The target was the EIIB type-1 domain of the beta-glucoside-specific EIIBCA component from Dickeya chrysanthemi, part of the phosphotransferase system that couples sugar uptake to phosphorylation. The site lay across several beta strands and extended onto an adjoining helix and loops.

Target sequence: MNYETLASEIRDGVGGQENIISVIHCATRLRFKLRDNTNANADALKNNPGIIMVVESGGQFQVVVGNQVADVYQALLSLDGMARFS

Starting antibody Fv: VH: QVQLQQSGPRLVRPSQTLSLTCAISGDSISKKNQSNSWIRQSPSRGLEWLGRTYLYHTVTNDYAVSVKSRITVNPDTSRNQFTLQLNSVTPEDTALYYCARNLIIGGIIKEVFAYWGQGTLVTVSS VL: QSALTQPASVSGSPGQSITISCTGTSSDINDDFELSWYQQHPDKAPKVLLYEYDERPSGVSSRFSGSKSGNTASLTISGLQAEDQADYHCSSTDEDFFFVFGGGTKLTVL

This is the structural model for those sequences.
């Protein structure tokens, strides 16, 4: 339900909007391409109760949020400065 | 060192439920940021991923489309294991069944299976 | 409903290099999705050789290398040895990170 908070924590956890090249989603995962994966705070993301797991695969940094991913994605794009990734 | 040990019956009759267990040693199944899968192998279909479970805060499962209507994968944190249940089996479900876990580097999952159980050959026949 | 195509068999002599191909569609073979290679000896579970096309986990010999070009991923085994005789499987993920496997390739060392 509180997707705005989770979305903000994810944006910050991947290193902020300046670290994001692109973001898309699939059935359960937010799939980021980041400028520098070492700018992400993987520990903060892994410990977030709204996040199931963190994956690096296929040149992507992925945040698994589950079946509510579409709502989280829309909340993410609604954050200040994030609409350009739509 | 993480090891996966499988158990379960080797013969199941058609229309019944196939049940297999994968016990994990050297690590806790309730640890954060991990994924555990079932994979089977048969001469006609080769290797086939069946599904996975994520166990962190809540249980989340993903199932292959081919078995989604018949499969359940359940973690059991008290016994440090996870199970496969496949309902309404037919002889086409005869296969060597493996449990497997993803490679983890720096606490982050890679989508590749680095840890495998020993395999359980399950025959479905009358 | 992707299928990964591998040759059924490949052979080589000790000391040679051989290559095993894994061909799919652009939605199977591209940088956004995982591709991995497994070695499987008789009566053994598969063992990962490569992930992310060309990354070797710790303990895998540098004789195993990977590449891709177009819709084909390749496993190359250099300095072929008798113990390399095994089945080799490629695997990729779809956009939901569900796994698909190739049909496997039997390598014979002559």
């Amino acid at each position: 339900m509180n997707y705005e908070t989770l979305a903000s924590e994810i944006r910050d956890g991947v290193g902020g909007q300046e670290n994001i090249i692109s973001v898309i989603h699939c059935a359960t995962r937010l799939r980021f391409k980041l400028r520098d994966n070492t700018n992400a705070n993987a520990d903060a993301l892994k410990n977030n109760p709204g996040i199931i797991m963190v994956v690096e695969s296929g040149g992507q940094f992925q945040v698994v949020v589950g079946n509510q991913v579409a709502d989280v994605y829309q909340a993410l794009l609604s954050l200040d400065g994030m609409a350009r990734f739509s | 060192q993480v090891q996966l040990q499988q158990s379960g019956p080797r013969l199941v009759r058609p229309s019944q439920t196939l049940s297999l267990t994968c016990a994990i040693s050297g690590d806790s199944i309730s640890k954060k940021n991990q994924s555990n899968s079932w994979i089977r192998q048969s001469p006609s279909r080769g290797l086939e991923w069946l599904g996975r479970t994520y166990l962190y805060h809540t249980v989340t499962n993903d199932y292959a489309v081919s078995v989604k209507s018949r499969i359940t994968v359940n973690p059991d944190t008290s016994r440090n294991q996870f199970t496969l249940q496949l309902n309404s089996v037919t002889p086409e479900d005869t296969a060597l069944y493996y449990c497997a876990r993803n490679l983890i580097i720096g606490g982050i999952i890679k989508e590749v299976f680095a840890y495998w159980g020993q395999g359980t050959l399950v025959t479905v026949s009358s | 409903q992707s299928a990964l195509t591998q040759p059924a068999s490949v052979s080589g002599s000790p000391g040679q290099s051989i290559t095993i191909s894994c061909t799919g569609t652009s939605s199977d073979i591209n940088d956004d999705f995982e591709l991995s290679w497994y070695q499987q000896h008789p009566d053994k579970a598969p063992k990962v050789l490569l992930y992310e096309y060309d990354e070797r986990p710790s303990g895998v010999s540098s004789r195993f290398s990977g590449s891709k070009s177009g819709n084909t991923a390749s496993l190359t085994i250099s300095g072929l040895q008798a113990e390399d005789q095994a089945d080799y499987h490629c695997s990729s993920t779809d956009e939901d990170f569900f796994f698909v496997f190739g049909g496997g390739t039997k390598l014979t060392v002559l």

All structures and changes in binding described here were computed, and none was measured. Residues are numbered sequentially along each chain, not by an antibody scheme. Binder residues are marked VH or VL, and unmarked residues belong to the target.

In the starting model, the VH loops surrounded the largely hydrophobic strand running from I52 to E56, and CDR-H3 paired with its backbone. Salt bridges joined VH K110 to E56, VH E111 to R29 and VL D32 to K33, while VL F97 rested against R29, R31 and Q62. This design served as the first lead.

The first variant combined VH Y54R and VH Y56R in CDR-H2 and gave a large predicted loss. Between them, the tyrosines had covered I51, I52 and M53, with VH Y54 hydrogen-bonding to R29 and VH Y56 to the backbone of K46 and N47. The variant could not be placed reliably. Two arginines probably suited neither the hydrophobic patch nor its basic neighbours.

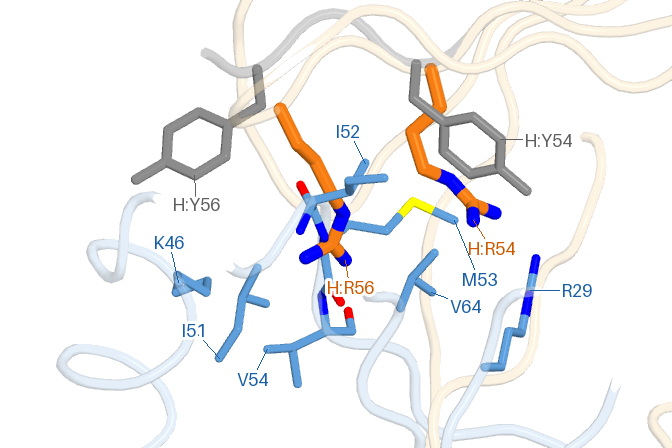
VH Y54R and VH Y56R are overlaid on the earlier pose near R29, I52 and M53, with old side chains gray, new ones orange and target residues blue. The close-ups each come from a single predicted structure, whose polar contacts are dashed; the discussion ignores those that don't recur across predictions.

With VH I109N in CDR-H3, predicted affinity fell sharply. The isoleucine had packed against M53 and V55 while its backbone paired with V54 and E56. No dependable pose emerged for the asparagine, whose amide would plausibly be costly to bury against nonpolar side chains.

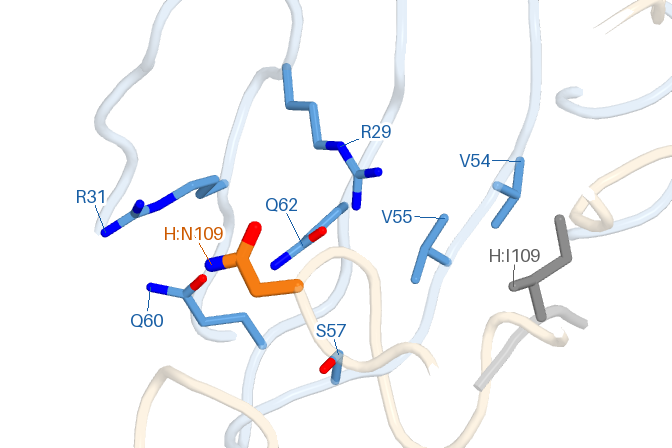
VH I109N is overlaid on the earlier pose beside V54, V55 and S57.

VH K32R in CDR-H1 produced a predicted gain and became the current lead. The lysine had hydrogen-bonded to N47, whereas the arginine lay against that residue and bonded to its backbone. A guanidinium group offers several donors and may suit exposed carbonyls at the end of a helix. Meanwhile, VH Y56 lost its contacts with K46 and I51.

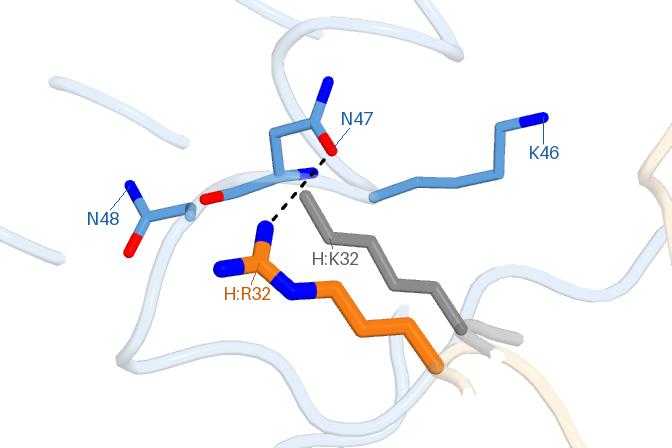
VH K32R is shown with K46, N47 and N48.

Pairing VH S35Y in CDR-H1 with VH Y54I in CDR-H2 lowered predicted affinity. The serine had touched M53, and the tyrosine both I52 and M53. The new arrangement was uncertain, so crowding by the added ring and loss of the existing one both remained possible causes.

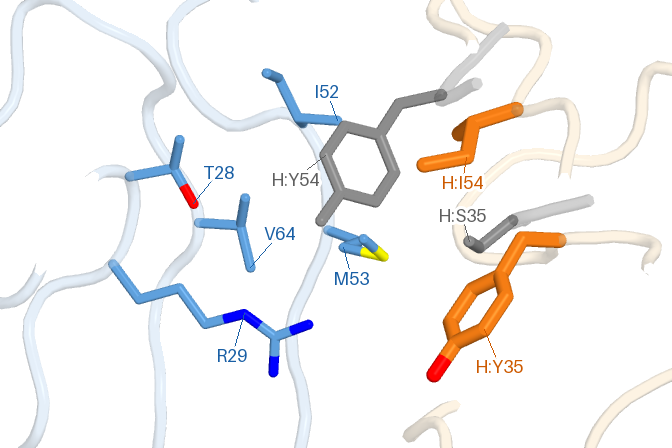
VH S35Y and VH Y54I are shown near R29, I52 and M53.

A variant carrying VH R32S, VH N33G, VL E34D and VL F97L showed a large predicted loss and had no reliable pose. It removed the CDR-H1 side chains that bonded to the backbone of N47 and V54, shortened an acid near S57, and replaced the CDR-L3 ring lying on R29 and R31. Their separate effects could not be resolved.

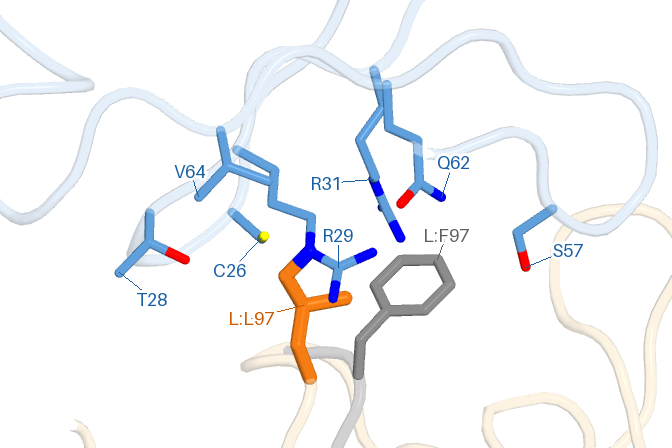
VL F97L is shown among C26, R29, R31 and Q62.

Predicted affinity also fell steeply with VL E34T alone. This CDR-L1 glutamate had only grazed S57, and the variant's placement was uncertain, so the contacts did not explain the size of the effect.

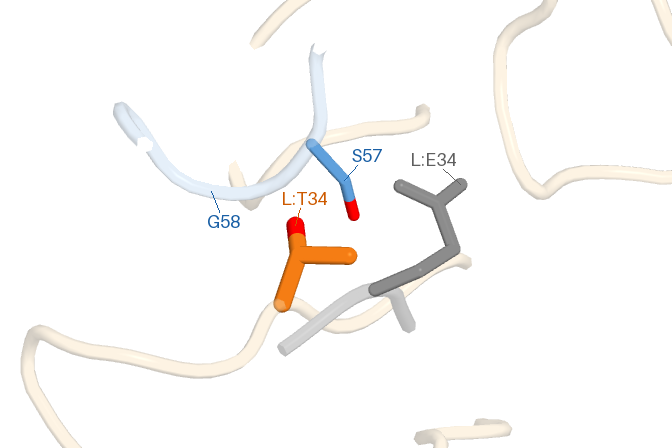
VL E34T is shown beside S57 and G58.

VH I109V together with VL E34Q raised predicted affinity, and both substitutions entered the current lead. The valine kept the packing on M53 and V55 and restored backbone hydrogen bonds to V54 and E56 that the preceding lead had lacked. A smaller branched hydrophobe may have eased that pairing, although neither substitution was tested alone. VL Q34 only brushed S57 and G58, but VL E52 gained contacts with both, and VL F97 reached C26. The backbones of VH G107 and VL E95 lost their bonds to K46 and R31, respectively.

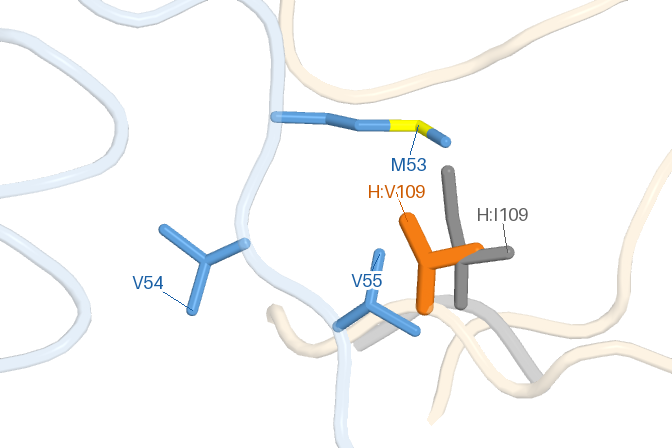
VH I109V is shown against M53, V54 and V55.

Combining VH I108V in CDR-H3 with VL D32T in CDR-L1 brought a large predicted loss. The isoleucine had spanned A42, V54, V55 and E56, while the valine made only glancing contact. The threonine could not replace the aspartate's salt bridges to R31 and K33. Both packing and charge pairing were therefore reduced, and new hydrogen bonds elsewhere apparently did not compensate.

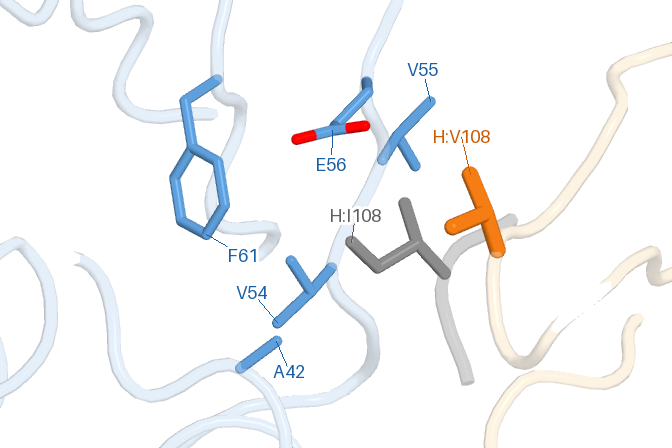
VH I108V is shown with A42, V54, V55 and E56.

Predicted affinity fell with VH N33G in CDR-H1. The asparagine had fitted against K46 and M53 and hydrogen-bonded to the V54 backbone, whereas glycine scarcely reached I52 and M53. VH I108 also lost packing on A42 and V55, suggesting that the asparagine helped seat the neighbouring loop.

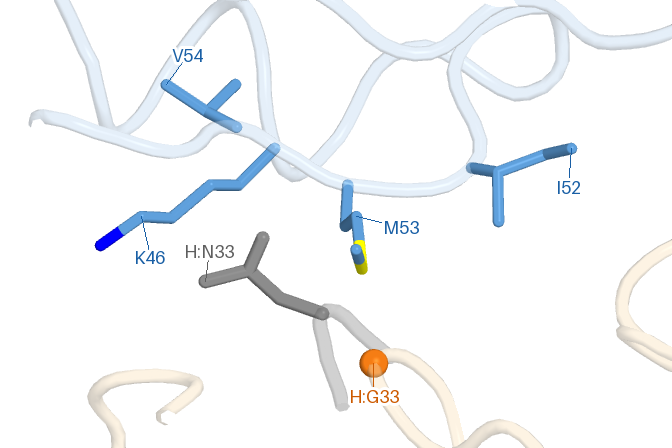
VH N33G is shown near K46, I52, M53 and V54.

The combination of VH Y56R, VH E111G, VL E95L and VL F97L lowered predicted affinity greatly. In the current lead, VH Y56 had engaged P49, VH E111 had paired with R29, and VL F97 had covered C26, R29, R31 and Q62, while VL E95 made little contact. No trustworthy pose resulted. Removing two acids and adding an arginine probably worked against this basic surface.

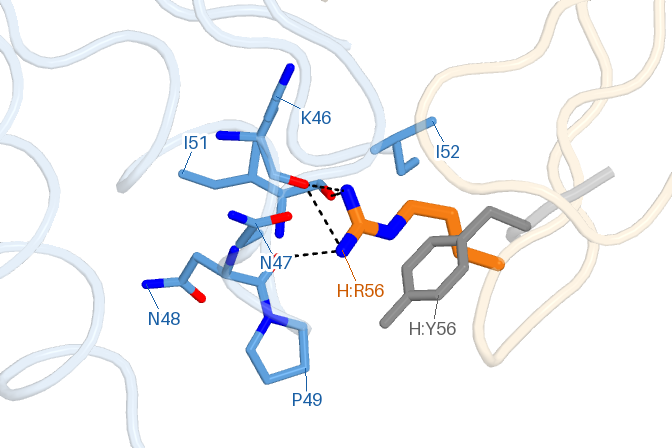
VH Y56R is shown beside N47, P49 and I52.

The conservative substitution VL D32E gave a predicted loss. Aspartate had bridged both R31 and K33, but glutamate paired only with K33, and VH Y56 lost its bond to P49. Since the charge was unchanged, the extra methylene probably misplaced the carboxylate relative to the two basic residues.

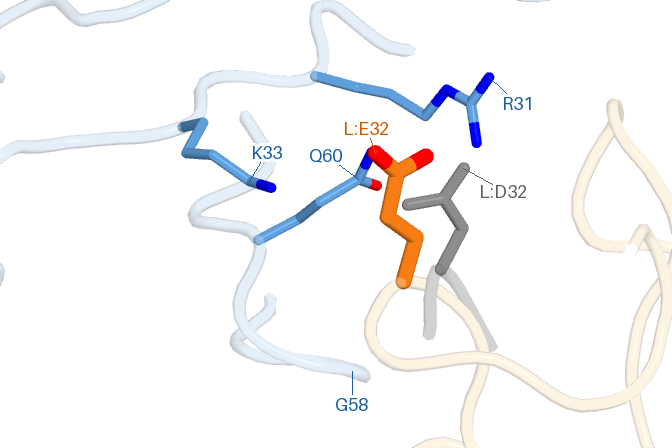
VL D32E is shown with R31, K33 and Q60.

A large predicted loss followed VH G107Y with VL Q34N. The CDR-H3 glycine had lightly touched K46, and the glutamine S57 and G58. Without a reliable pose the cause stayed open, though tyrosine may have been too bulky. Asparagine also shortened VL position 34, as aspartate and threonine had in earlier variants with predicted losses.

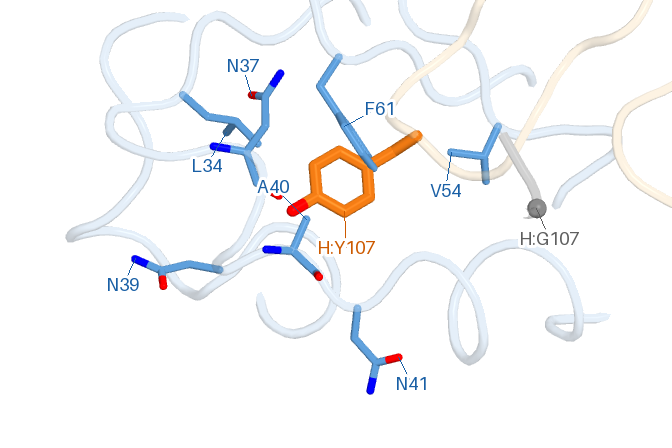
VH G107Y is overlaid on the earlier pose near N39, A40, V54 and F61.

VH G107Q with VL F97Y reduced predicted affinity. The glutamine added packing on A42 and K46 and a hydrogen bond to K46. The tyrosine bonded to R31, Q60 and Q62 but gave up the phenylalanine's contact with C26, and VH I108 lost A42. The contacts did not readily explain the result, although new polar bonds may not repay the cost of displacing water.

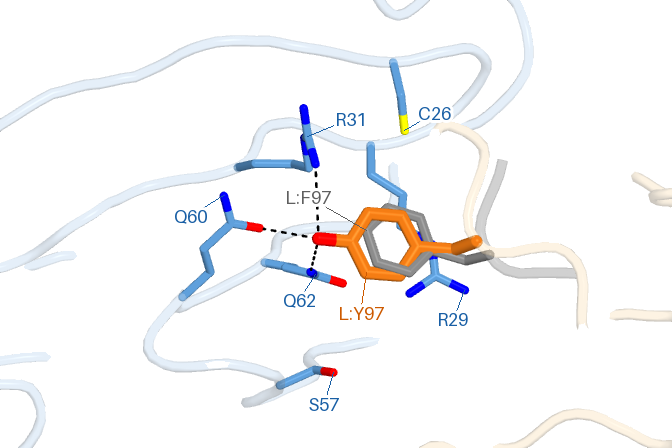
VL F97Y is shown among C26, R31, Q60 and Q62.

With VH R32Y and VL D31M, predicted affinity dropped markedly. The tyrosine left the arginine's partners, N47 and N48, for K46, M53 and V54. It appeared to compete there with VH N33, which lost its packing on K46. In CDR-L1, the aspartate had skimmed G58 and G59, while the methionine found no lasting contact.

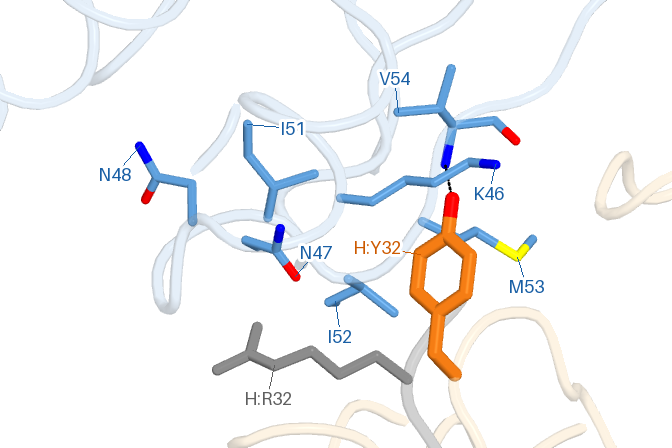
VH R32Y is shown near K46, N47, M53 and V54.

VL D31E on its own caused a large predicted loss. The aspartate had made faint contact with G58 and G59, and the glutamate did so with G58 only. This small difference did not account for the outcome; a role for aspartate in shaping CDR-L1 was one possibility.

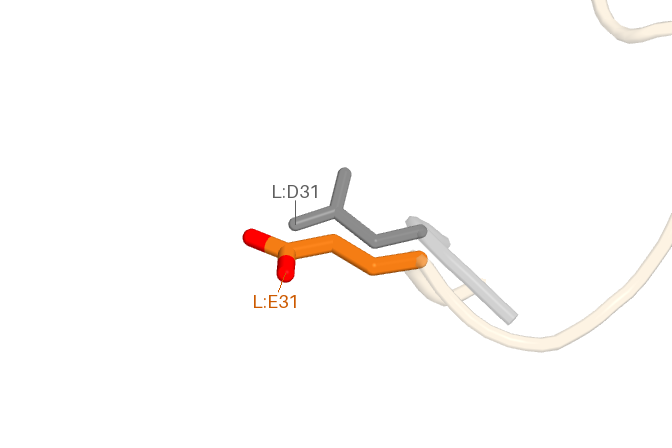
VL D31E is shown with no target residue near enough to be drawn.

Predicted affinity fell heavily when VH R32K, VH N33L, VH S35H and VL D96T were combined. VH R32 and VH N33 had bonded to the backbone of N48 and V54, whereas VH S35 and VL D96 had been marginal contacts. The complex was not modelled with confidence. Leucine's inability to form a side-chain hydrogen bond was one plausible contributor.

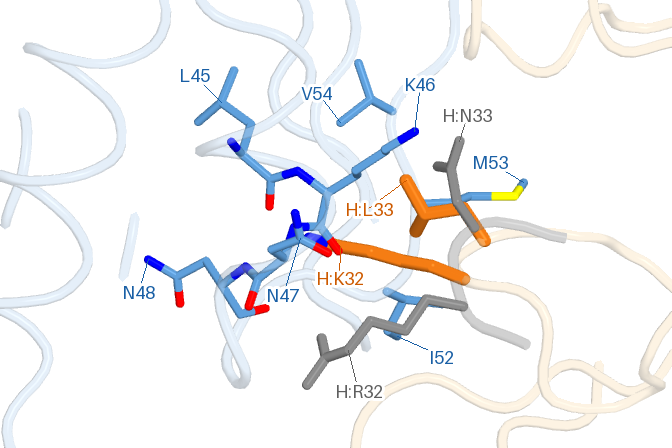
VH R32K and VH N33L are overlaid on the earlier pose near K46, N48, M53 and V54.

A variant with VH Y56H, VH I104V, VH G107A and VL T93V yielded a predicted gain, and all four substitutions passed into the current lead. Where glycine had hardly reached K46, alanine packed on A42, D43 and K46, suggesting that a methyl group fitted this helix face. The histidine gave up the tyrosine's contacts with P49, and the other two positions had no steady contact before or after. Elsewhere, VL D31 gained a backbone bond with G59 and VL D32 reached Q60, while VH I108 and VL E52 lost some packing. No single substitution could be credited.

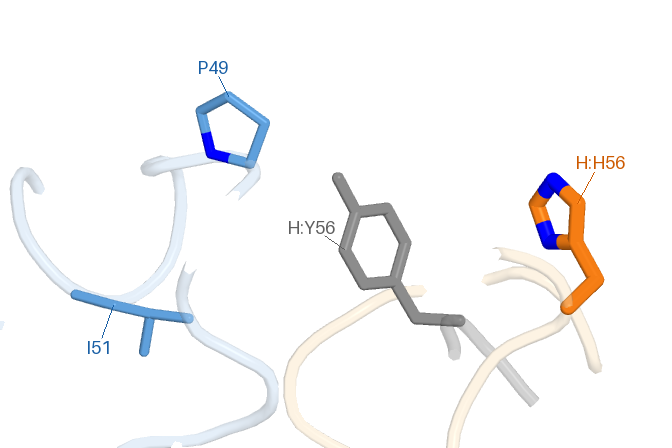
VH Y56H is shown with P49 and I51.

Repeating VH N33G in this background again lowered predicted affinity. The asparagine had by then added a backbone bond with I52 to its contacts with K46, M53 and V54, and glycine retained only a light touch on I52 and M53. VH R32 also lost its bonds to N48 and I51, consistent with the asparagine steadying CDR-H1.

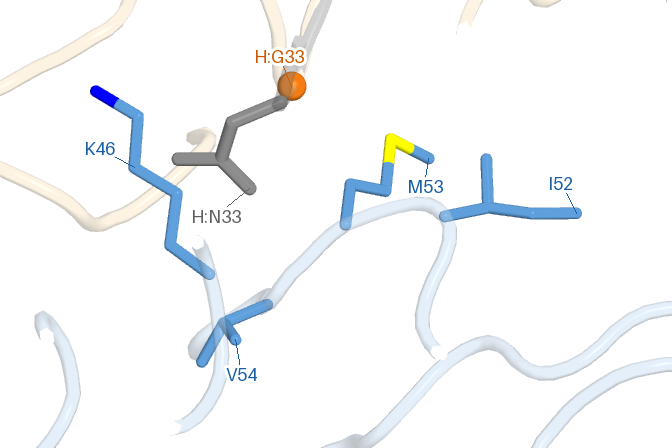
VH N33G is shown beside K46, I52, M53 and V54.

The best design overall carried VH K32R, VH Y56H, VH I104V, VH G107A, VH I109V, VL E34Q and VL T93V. It showed a large predicted gain over the start, and its interface was modelled with confidence.

Final sequence: VH: QVQLQQSGPRLVRPSQTLSLTCAISGDSISKRNQSNSWIRQSPSRGLEWLGRTYLHHTVTNDYAVSVKSRITVNPDTSRNQFTLQLNSVTPEDTALYYCARNLVIGAIVKEVFAYWGQGTLVTVSS VL: QSALTQPASVSGSPGQSITISCTGTSSDINDDFQLSWYQQHPDKAPKVLLYEYDERPSGVSSRFSGSKSGNTASLTISGLQAEDQADYHCSSVDEDFFFVFGGGTKLTVL

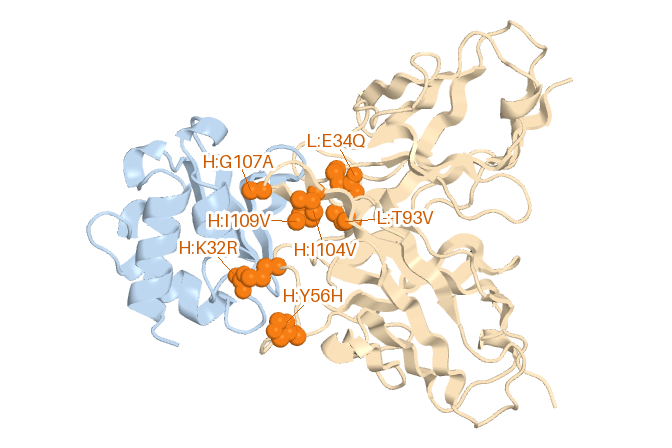
The final complex is shown with the target pale blue, the binder pale orange and side chains that differ from the start as orange spheres.

Taken together, the predictions favored a binder that paired CDR-H3 with the backbone of V54 and E56 and covered the nearby side chains with compact hydrophobes. The preferred design had valine at VH 109, isoleucine at VH 108 and alanine at VH 107 against the helix. In CDR-H1, they favored donors to the target backbone, namely arginine at VH 32 and asparagine at VH 33. Aromatic rings at VH 54 and VL 97 flanked this core, and complementary charges completed it: VH K110 for E56, VH E111 for R29, and the short acid VL D32 for R31 and K33.

The predictions disfavored a polar residue at VH 109, glycine at VH 33, longer acids at VL 31 or VL 32, and side chains shorter than glutamate or glutamine at VL 34. Added arginines in CDR-H2 and large residues at VH 107 also accompanied predicted losses, though only in combination with other substitutions.